Client: The target is an NYN domain-containing protein from Pentapetalae, possibly just one domain of it: MAEAPYMTAKTSVWWDIESCQIPRGFDAYGIAQNIGSALEKMNYCGPISIYAYGDVSRIPPTIQHALYSTGIALNHVPAGVKDASDKKILVDMLLRAVDIPAPATFMLISGDIDFSNALQQLRVRRYNIIFAQPQEGSALLVHAARTVWLWTSPLSWRKPSHTKRKLTTCFQ

The starting design is a 72-residue minibinder: MDDFEYAFDDPLKKAYKKYYKKLAKKPSLSSDDIKEIMYELLDDNPDVSFNDVLSIFFFGMEKVKKYRRKKK

Folding the sequences together gives this model.
Amino acid sequence: MAEAPYMTAKTSVWWDIESCQIPRGFDAYGIAQNIGSALEKMNYCGPISIYAYGDVSRIPPTIQHALYSTGIALNHVPAGVKDASDKKILVDMLLRAVDIPAPATFMLISGDIDFSNALQQLRVRRYNIIFAQPQEGSALLVHAARTVWLWTSPLSWRKPSHTKRKLTTCFQ
Amino acid sequence: MDDFEYAFDDPLKKAYKKYYKKLAKKPSLSSDDIKEIMYELLDDNPDVSFNDVLSIFFFGMEKVKKYRRKKK
């Protein structure tokens, strides 16, 4: 649950599509609403901005359109370069901190473990950190975040008829 | 410029002196100025560590914060 300074603060969401993939069969038009509803349930009721990162050439045009039309900014990061998306997300997240003074909330949706020091430094500077991971993640990332959510794994994004129980928060 | 002088006492920061100097050059930096410098850092230095990116960025961020206080 959000503490008082973060209940109306801006929330910026940083989504690595490569490590936290859209479940097969899930309606991409619903992603922004699902993220927003999960934040609202935890009393993060401030304005939301969502930035997605991935290799645009590997994302179907229909999904690209769904993200664009629902207000998710898609940033191209070429596939096949280790750490390139992580460093781009890091720099863009830090740059957002220049424009959005604390108190503010940053939500990282990623399976990557190299962010732990960055998240801790942002937290020391009164940026609230929510980390959503595809499955059980690094203990260092979990320790650095105030709140850890489970991004529904690709198995949980299979059609509801597959009866996979969704793990909480970002998807129903 | 006490913070600037303090930053240059660190021998490890000399490896990225170019970027520290660019960040220190103006009394105020826009978000676009910082963005340009940080992207140049990544382009020029594909092996830069996450910790060095953080150190360079927060040096620039502290300059921006001080400038905003002075303009109030």
């Amino acid at each position: 649950m959000a503490e008082a300074p973060y209940m109306t603060a801006k929330t910026s969401v940083w989504w690595d599509i490569e490590s936290c993939q859209i479940p097969r069969g899930f309606d991409a038009y619903g992603i922004a609403q699902n993220i927003g509803s999960a934040l609202e349930k935890m009393n993060y009721c401030g304005p939301i901005s969502i930035y997605a990162y991935g290799d645009v050439s590997r994302i179907p045009p229909t999904i690209q359109h769904a993200l664009y039309s629902t207000g998710i900014a898609l940033n191209h990061v070429p596939a096949g370069v280790k750490d390139a998306s992580d460093k781009k997300i890091l720099v863009d997240m830090l740059l957002r901190a220049v424009d959005i003074p604390a108190p503010a909330t940053f939500m990282l949706i990623s399976g990557d473990i190299d962010f732990s020091n960055a998240l801790q430094q942002l937290r020391v500077r009164r940026y609230n950190i929510i980390f959503a991971q595809p499955q059980e993640g690094s203990a260092l990332l979990v320790h650095a975040a105030r709140t850890v959510w489970l991004w529904t794994s690709p198995l949980s994004w299979r059609k509801p008829s597959h009866t996979k129980r969704k793990l909480t928060t970002c998807f129903q | 410029m006490d913070d600037f002088e303090y930053a240059f006492d660190d021998p490890l920061k000399k490896a990225y002196k170019k970027y520290y100097k660019k960040l220190a050059k103006k009394p105020s930096l826009s978000s676009d100025d910082i963005k340009e410098i940080m992207y140049e850092l990544l382009d020029d230095n594909p092996d830069v560590s996450f910790n060095d990116v953080l150190s360079i960025f927060f040096f620039g961020m502290e300059k921006v914060k001080k400038y905003r206080r002075k303009k109030k």

Where does it sit?

Consultant: All structures and binding effects here are computed, not measured. The binder's helices 2 and 3 cover a mostly helical target site. Its hydrophobic center includes Leu90, Val91, Leu94, Leu95 and Val98, bordered by Asp86, Lys87, Asp99, Asp114, Asn117 and Arg125. Every residue we discuss with a number above 72 is the target's; the rest are the binder's.

Client: What do S31H, F50K and N51G do together?

Consultant: Ser31 in helix 2 hydrogen-bonds to target Asp99. In helix 3, Phe50 lies against Asp86, Lys87, Leu90 and Asp114, and Asn51 hydrogen-bonds to Asn117. Predicted binding is improved, making this the incumbent, the design to beat. The pose shifts: His31 keeps the Asp99 bond and adds Leu95, Lys50 forms a salt bridge with Asp86, and Gly51 bonds to Asn117 through its backbone. Lysine plausibly suits those acidic surroundings, though no single mutation can take the credit.

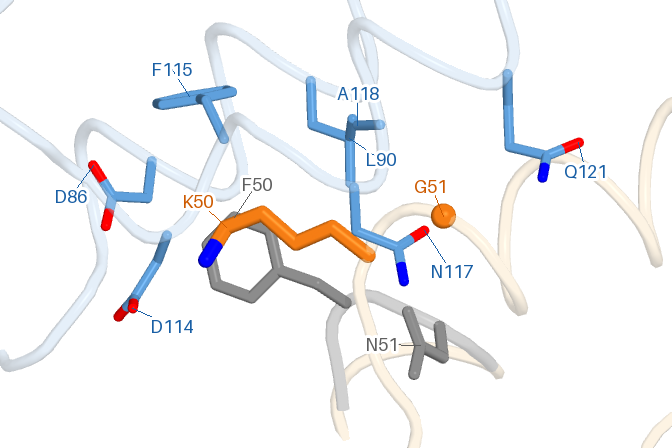
F50K and N51G near target Asp86, Asp114 and Asn117, with old side chains gray, new ones orange and target residues blue. Each close-up shows one of several predicted models, with close polar atoms joined by dashes; the text counts only contacts that most of the models share.

Client: What about S49T?

Consultant: Ser49, in the loop before helix 3, hydrogen-bonds to target Asn117. Predicted binding is essentially unchanged, so serine stays. Threonine touches Asn117 a little more and preserves the bond, which probably makes the two interchangeable.

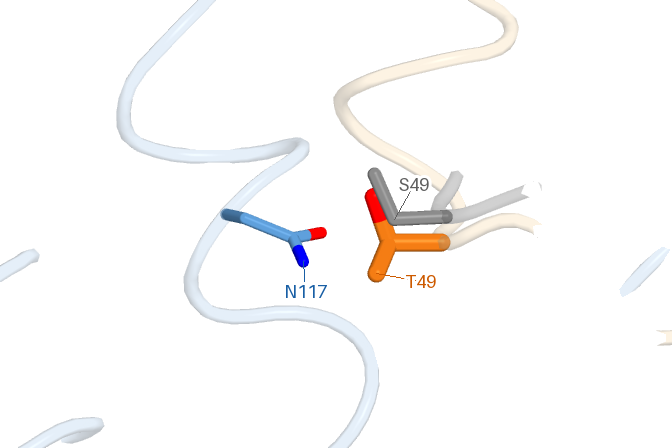
S49T beside target Asn117.

Client: And L42K, G51K and L54P?

Consultant: Leu42 in helix 2 contacts target Lys87 and Leu90, Gly51 bonds to Asn117, and Leu54 in helix 3 meets Leu90, Ala118 and Leu122. The calculation strongly disfavors this design, and it is dropped. No reliable pose emerges. Proline may disrupt helix 3, but either lysine could also contribute.

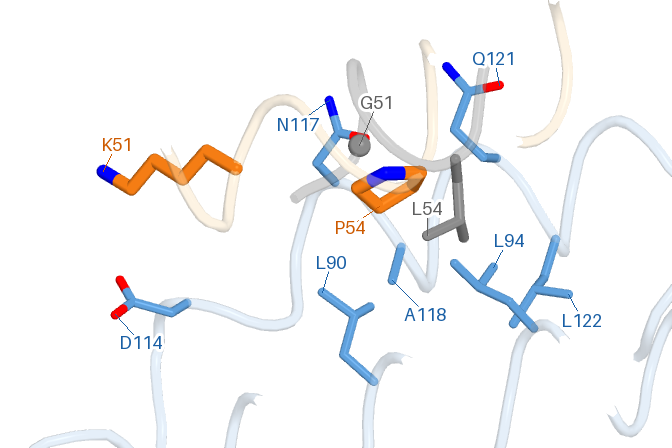
L54P and G51K with target Leu90, Asn117, Ala118 and Leu122.

Client: How does I34A fare?

Consultant: Ile34 in helix 2 rests against target Leu95. Predicted affinity is much lower, so isoleucine stays. Alanine hardly reaches Leu95, suggesting that this position needs enough hydrophobic bulk to cover it.

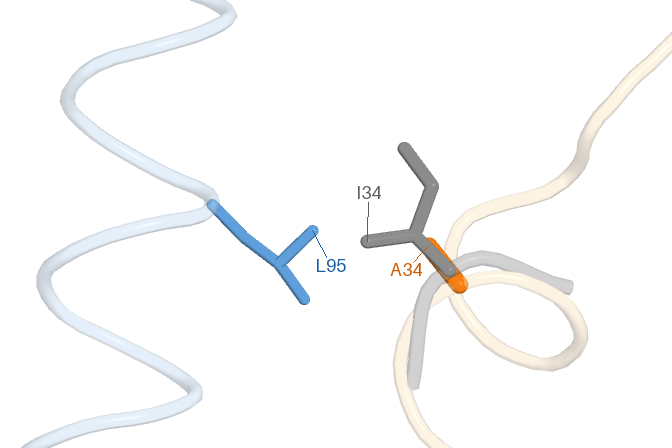
I34A beside target Leu95.

Client: And L54A?

Consultant: Leu54 touches target Leu90, Ala118 and Leu122. The mutation is predicted to be helpful and joins the incumbent. Ala54 meets Leu94, Ala118 and Gln121, while binder Lys35 gains a salt bridge to Asp92. A smaller side chain may let helix 3 settle more comfortably against the target.

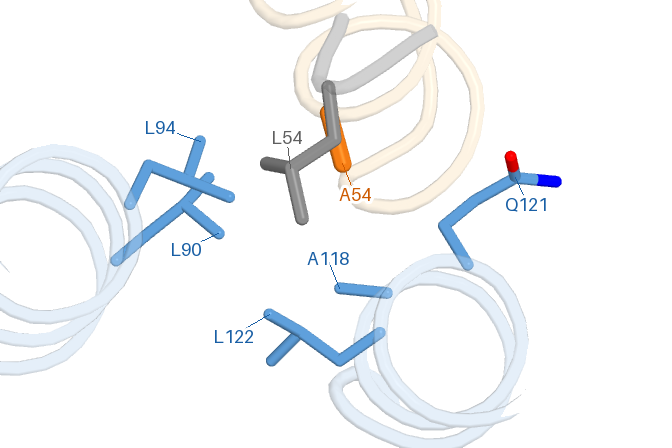
L54A among target Leu90, Leu94, Ala118, Gln121 and Leu122.

Client: What happens with H31N, M38I and K50L?

Consultant: His31 bonds to target Asp99, Met38 in helix 2 touches Val91, and Lys50 now pairs with both Asp86 and Asp112 while lying along Leu90, Asp114 and Phe115. The set is predicted to be harmless, but the incumbent stands. Asn31 and Ile38 keep those partners, and Leu50 retains the packing without the salt bridges. Packing may therefore matter more than charge at position 50, unless the other mutations compensate.

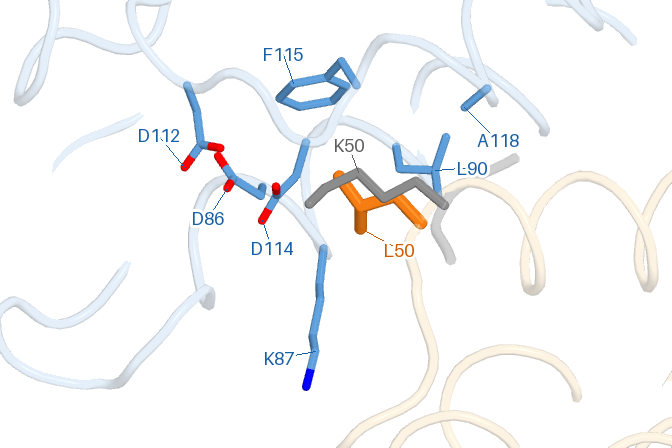
K50L near target Asp86, Leu90, Asp112 and Phe115.

Client: What about Y39F, K50Q and F58D?

Consultant: Tyr39 in helix 2 touches target Lys87 and Val91, Lys50 makes its salt bridges, and Phe58 in helix 3 nestles among Leu94, Ala97, Leu122 and Arg125. Predicted binding is greatly reduced, and none is kept. The binder cannot be placed with confidence. Putting aspartate into a largely hydrophobic pocket is a plausible cause, though it is not isolated here.

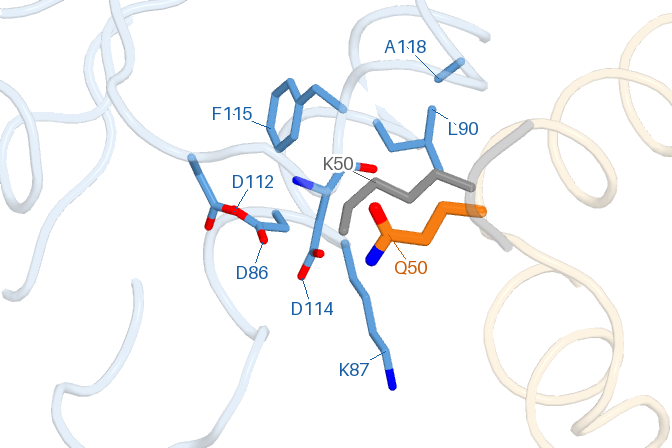
K50Q near target Asp86, Asp112 and Asp114.

Client: And L42E, A54I and F58W?

Consultant: Leu42 touches target Lys87, Ala54 meets Leu94, Ala118 and Gln121, and Phe58 fills its pocket. This design is strongly disfavored by the calculation and set aside. Glu42 still touches Lys87, Ile54 adds Leu90, and Trp58 loses Leu122. Most contacts survive, so crowding along helix 3 is only a tentative explanation.

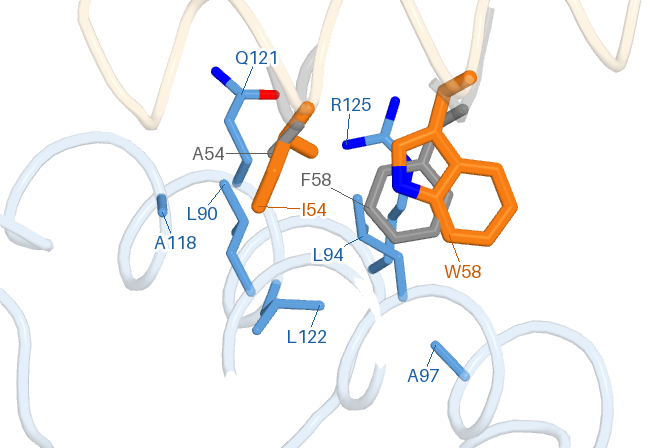
F58W and A54I with target Leu94, Ala118, Leu122 and Arg125.

Client: How do H31Y, I34K and K35M fare?

Consultant: His31 bonds to target Asp99, Ile34 touches Leu95, and Lys35, also in helix 2, lies across Val91 and Leu95 while pairing with Asp92. Predicted affinity is lower, so the incumbent holds. Tyr31 bonds to Asp92 instead of Asp99, Lys34 still reaches Leu95, and Met35 keeps only Val91. The lost Asp99 bond or the charge beside Leu95 could be responsible.

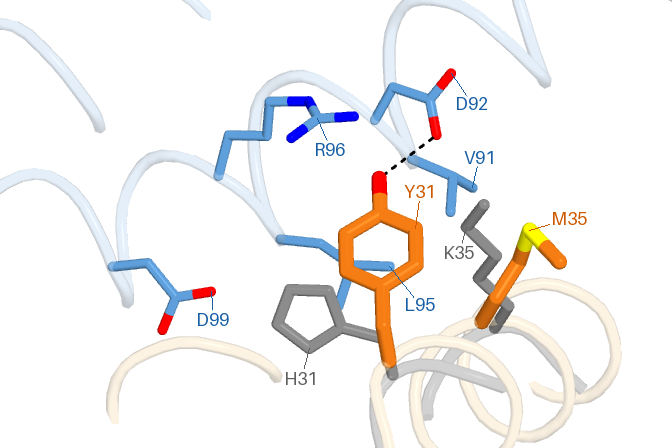
K35M and H31Y near target Val91, Asp92, Leu95 and Asp99.

Client: What does G51M do?

Consultant: In the incumbent, Gly51 just grazes target Asn117, Ala118 and Gln121. The mutation is predicted to be very harmful, so glycine stays. Methionine only brushes Asn117, and the contacts do not explain the loss. Perhaps a long side chain hinders the close approach of helix 3.

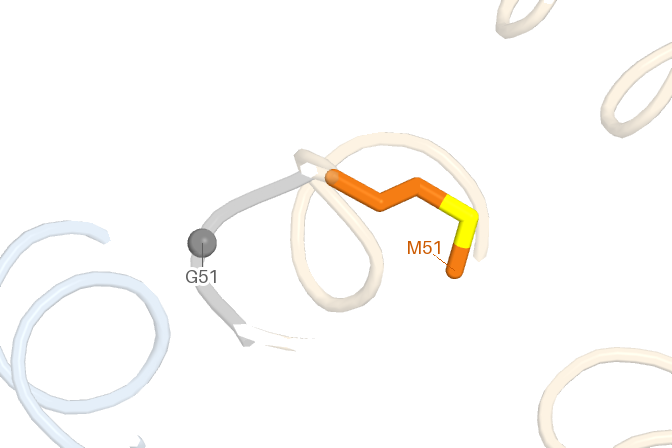
G51M, with the old binder laid onto the new pose and no target residue close enough to draw.

Client: And K17R, D33V and K35A?

Consultant: Lys17 in helix 1 and Asp33 in helix 2 have no stable target contact, while Lys35 touches Val91 and Leu95 and pairs with Asp92. Predicted affinity is higher, and all three enter the incumbent. Arg17 and Val33 still lack steady partners, and Ala35 only skims Val91 and Leu95. The contacts leave the gain unexplained, but the Asp92 salt bridge appears dispensable.

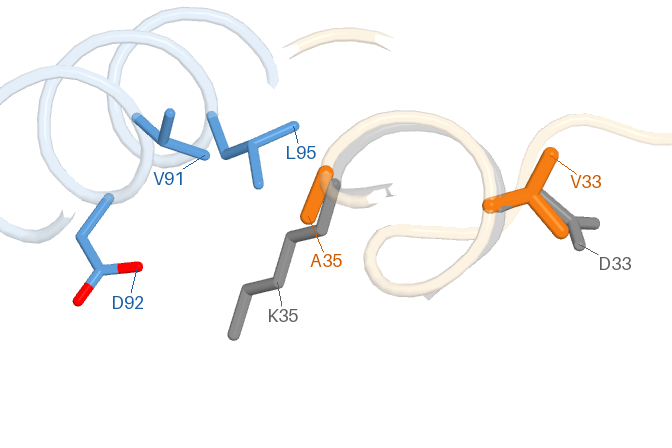
K35A and D33V with target Val91, Asp92 and Leu95.

Client: What about F58Y?

Consultant: Phe58 sits among target Leu94, Ala97, Leu122 and Arg125. Predicted binding is sharply reduced, so phenylalanine stays. Tyrosine keeps the same neighbors, while binder Ser55 gains a hydrogen bond to Gln121 and Phe57 loses Leu95. The pocket may accommodate the added hydroxyl poorly, since burying a polar group without a partner is costly.

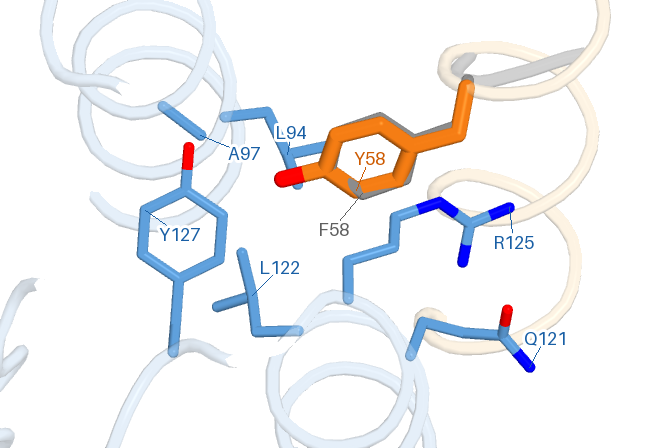
F58Y among target Leu94, Ala97, Leu122 and Arg125.

Client: And F59M?

Consultant: Phe59 in helix 3 only grazes target Arg125. Predicted binding is about unchanged, and the incumbent remains. Methionine makes no lasting target contact, so this position probably contributes little to the interface.

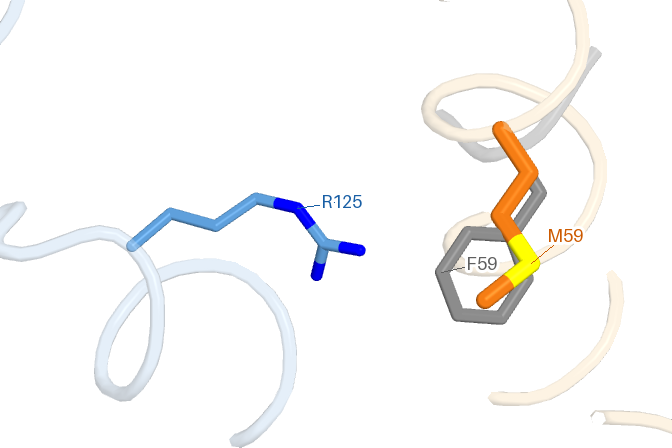
F59M near target Arg125.

Client: What happens with M38W, S49Y and F58W?

Consultant: Met38 touches target Val91, Ser49 now just brushes Asn117, and Phe58 occupies its pocket. Predicted affinity is far lower, and the set is discarded. Trp38 keeps Val91 and Tyr49 reaches Asp83 and Asp114, but Trp58 loses Leu94 and Leu122, and binder Lys50 loses its salt bridges. Tryptophan may be too large for the pocket, although the other mutations could share the blame.

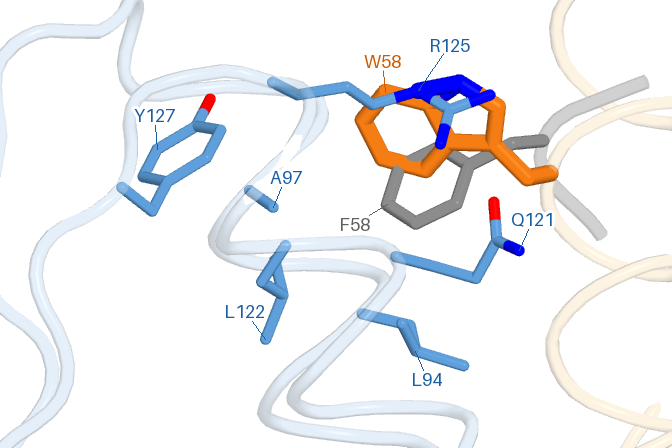
F58W with target Leu94, Ala97, Leu122 and Arg125.

Client: How does I34Y fare?

Consultant: Ile34 leans on target Leu95. The mutation is disfavored by the calculation and left out. Tyrosine keeps that contact and binder Met38 gains Leu94 and Leu95, but Phe57 loses Leu95 and Tyr39 loses Lys88. The ring seems to rearrange nearby packing, so shape probably matters as well as bulk.

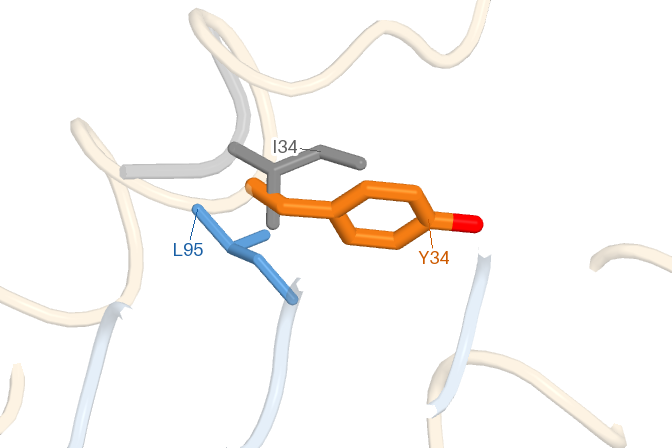
I34Y beside target Leu95.

Client: And G51Y, S55T and F57I?

Consultant: Along helix 3, Gly51's backbone bonds to target Asn117, Ser55 skims Gln121, and Phe57 covers Leu94, Leu95 and Val98. The combination is predicted to be very harmful and is not kept. There is no dependable pose to inspect. Bulk at position 51 would fit the G51M result, and losing the Phe57 ring may add to the cost.

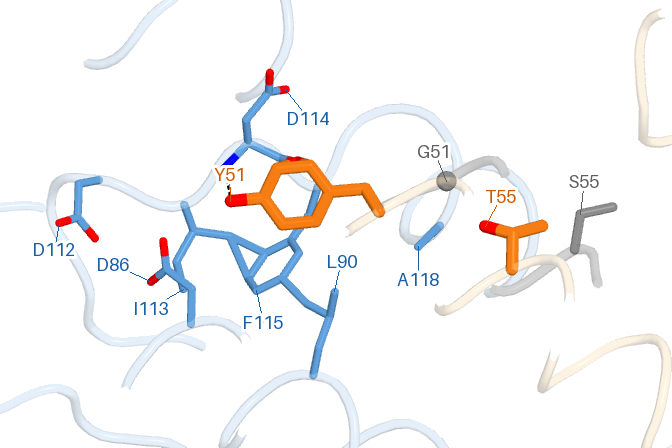
G51Y and S55T with target Leu90, Asp114, Phe115 and Ala118.

Client: What about D43K, S49H and K50N?

Consultant: Asp43 in helix 2 forms a salt bridge with target Lys87, Ser49 brushes Asn117, and Lys50 pairs with Asp86 and Asp112. Predicted binding is greatly reduced, leaving the incumbent in place. Lys43 and His49 find no steady partners, Asn50 hydrogen-bonds to Lys87 and touches Leu90 and Asp114, and binder Tyr39 loses Lys87 and Lys88. Losing charge pairing and packing together is a likely cause.

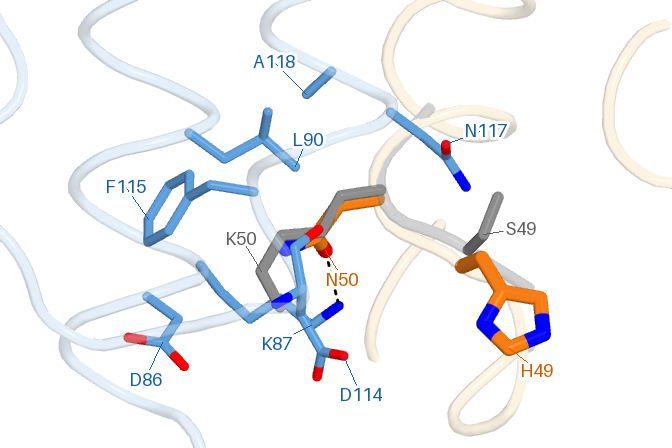
K50N and S49H near target Asp86, Lys87, Asp114 and Asn117.

Client: And H31Q, L42A and D43E?

Consultant: His31 touches target Leu95 and bonds to Asp99, while Leu42 and Asp43 both engage Lys87. The calculation strongly disfavors the set, so it is dropped. Gln31 and Ala42 make only glancing contacts, and Glu43 loses the salt bridge despite keeping its charge. New hydrogen bonds elsewhere, to Asp92 and Gln121, apparently cannot offset the loosened contacts along helix 2.

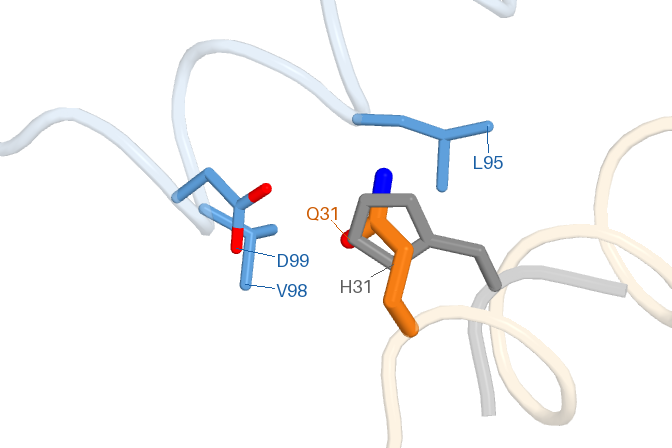
H31Q near target Leu95, Val98 and Asp99.

Client: Which design comes out best overall?

Consultant: The one carrying K17R, S31H, D33V, K35A, F50K, N51G and L54A: MDDFEYAFDDPLKKAYRKYYKKLAKKPSLSHDVIAEIMYELLDDNPDVSKGDVASIFFFGMEKVKKYRRKKK

Its predicted binding is greatly improved over the start, and its interface is modelled with confidence.

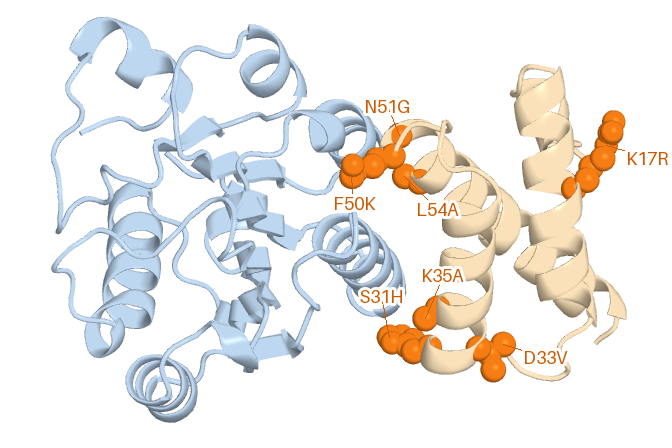
The final complex, with the target pale blue, the binder pale orange and side chains that differ from the start as orange spheres.

Client: So what does this target want from a binder?

Consultant: The predictions favor a closely fitted hydrophobic center. Single mutations support isoleucine at binder position 34 against target Leu95, phenylalanine at 58 in the pocket by Leu94 and Leu122, and small residues, Gly51 and Ala54, facing the helix bearing Asn117 and Ala118. Binder Met38, Tyr39, Leu42, Val53 and Phe57 complete the packing, though their individual contributions are not isolated.

At the rim, the favored design has His31 bonding to target Asp99, Asp43 pairing with Lys87, and Lys50 reaching Asp86 and Asp112. That evidence comes from combined mutations, and one design tolerates Asn31 and Leu50. Position 35 can be small, 49 accepts threonine, and 59 accepts methionine. The predictions argue against alanine or tyrosine at 34, bulk at 51 or 54, and a larger or more polar side chain at 58.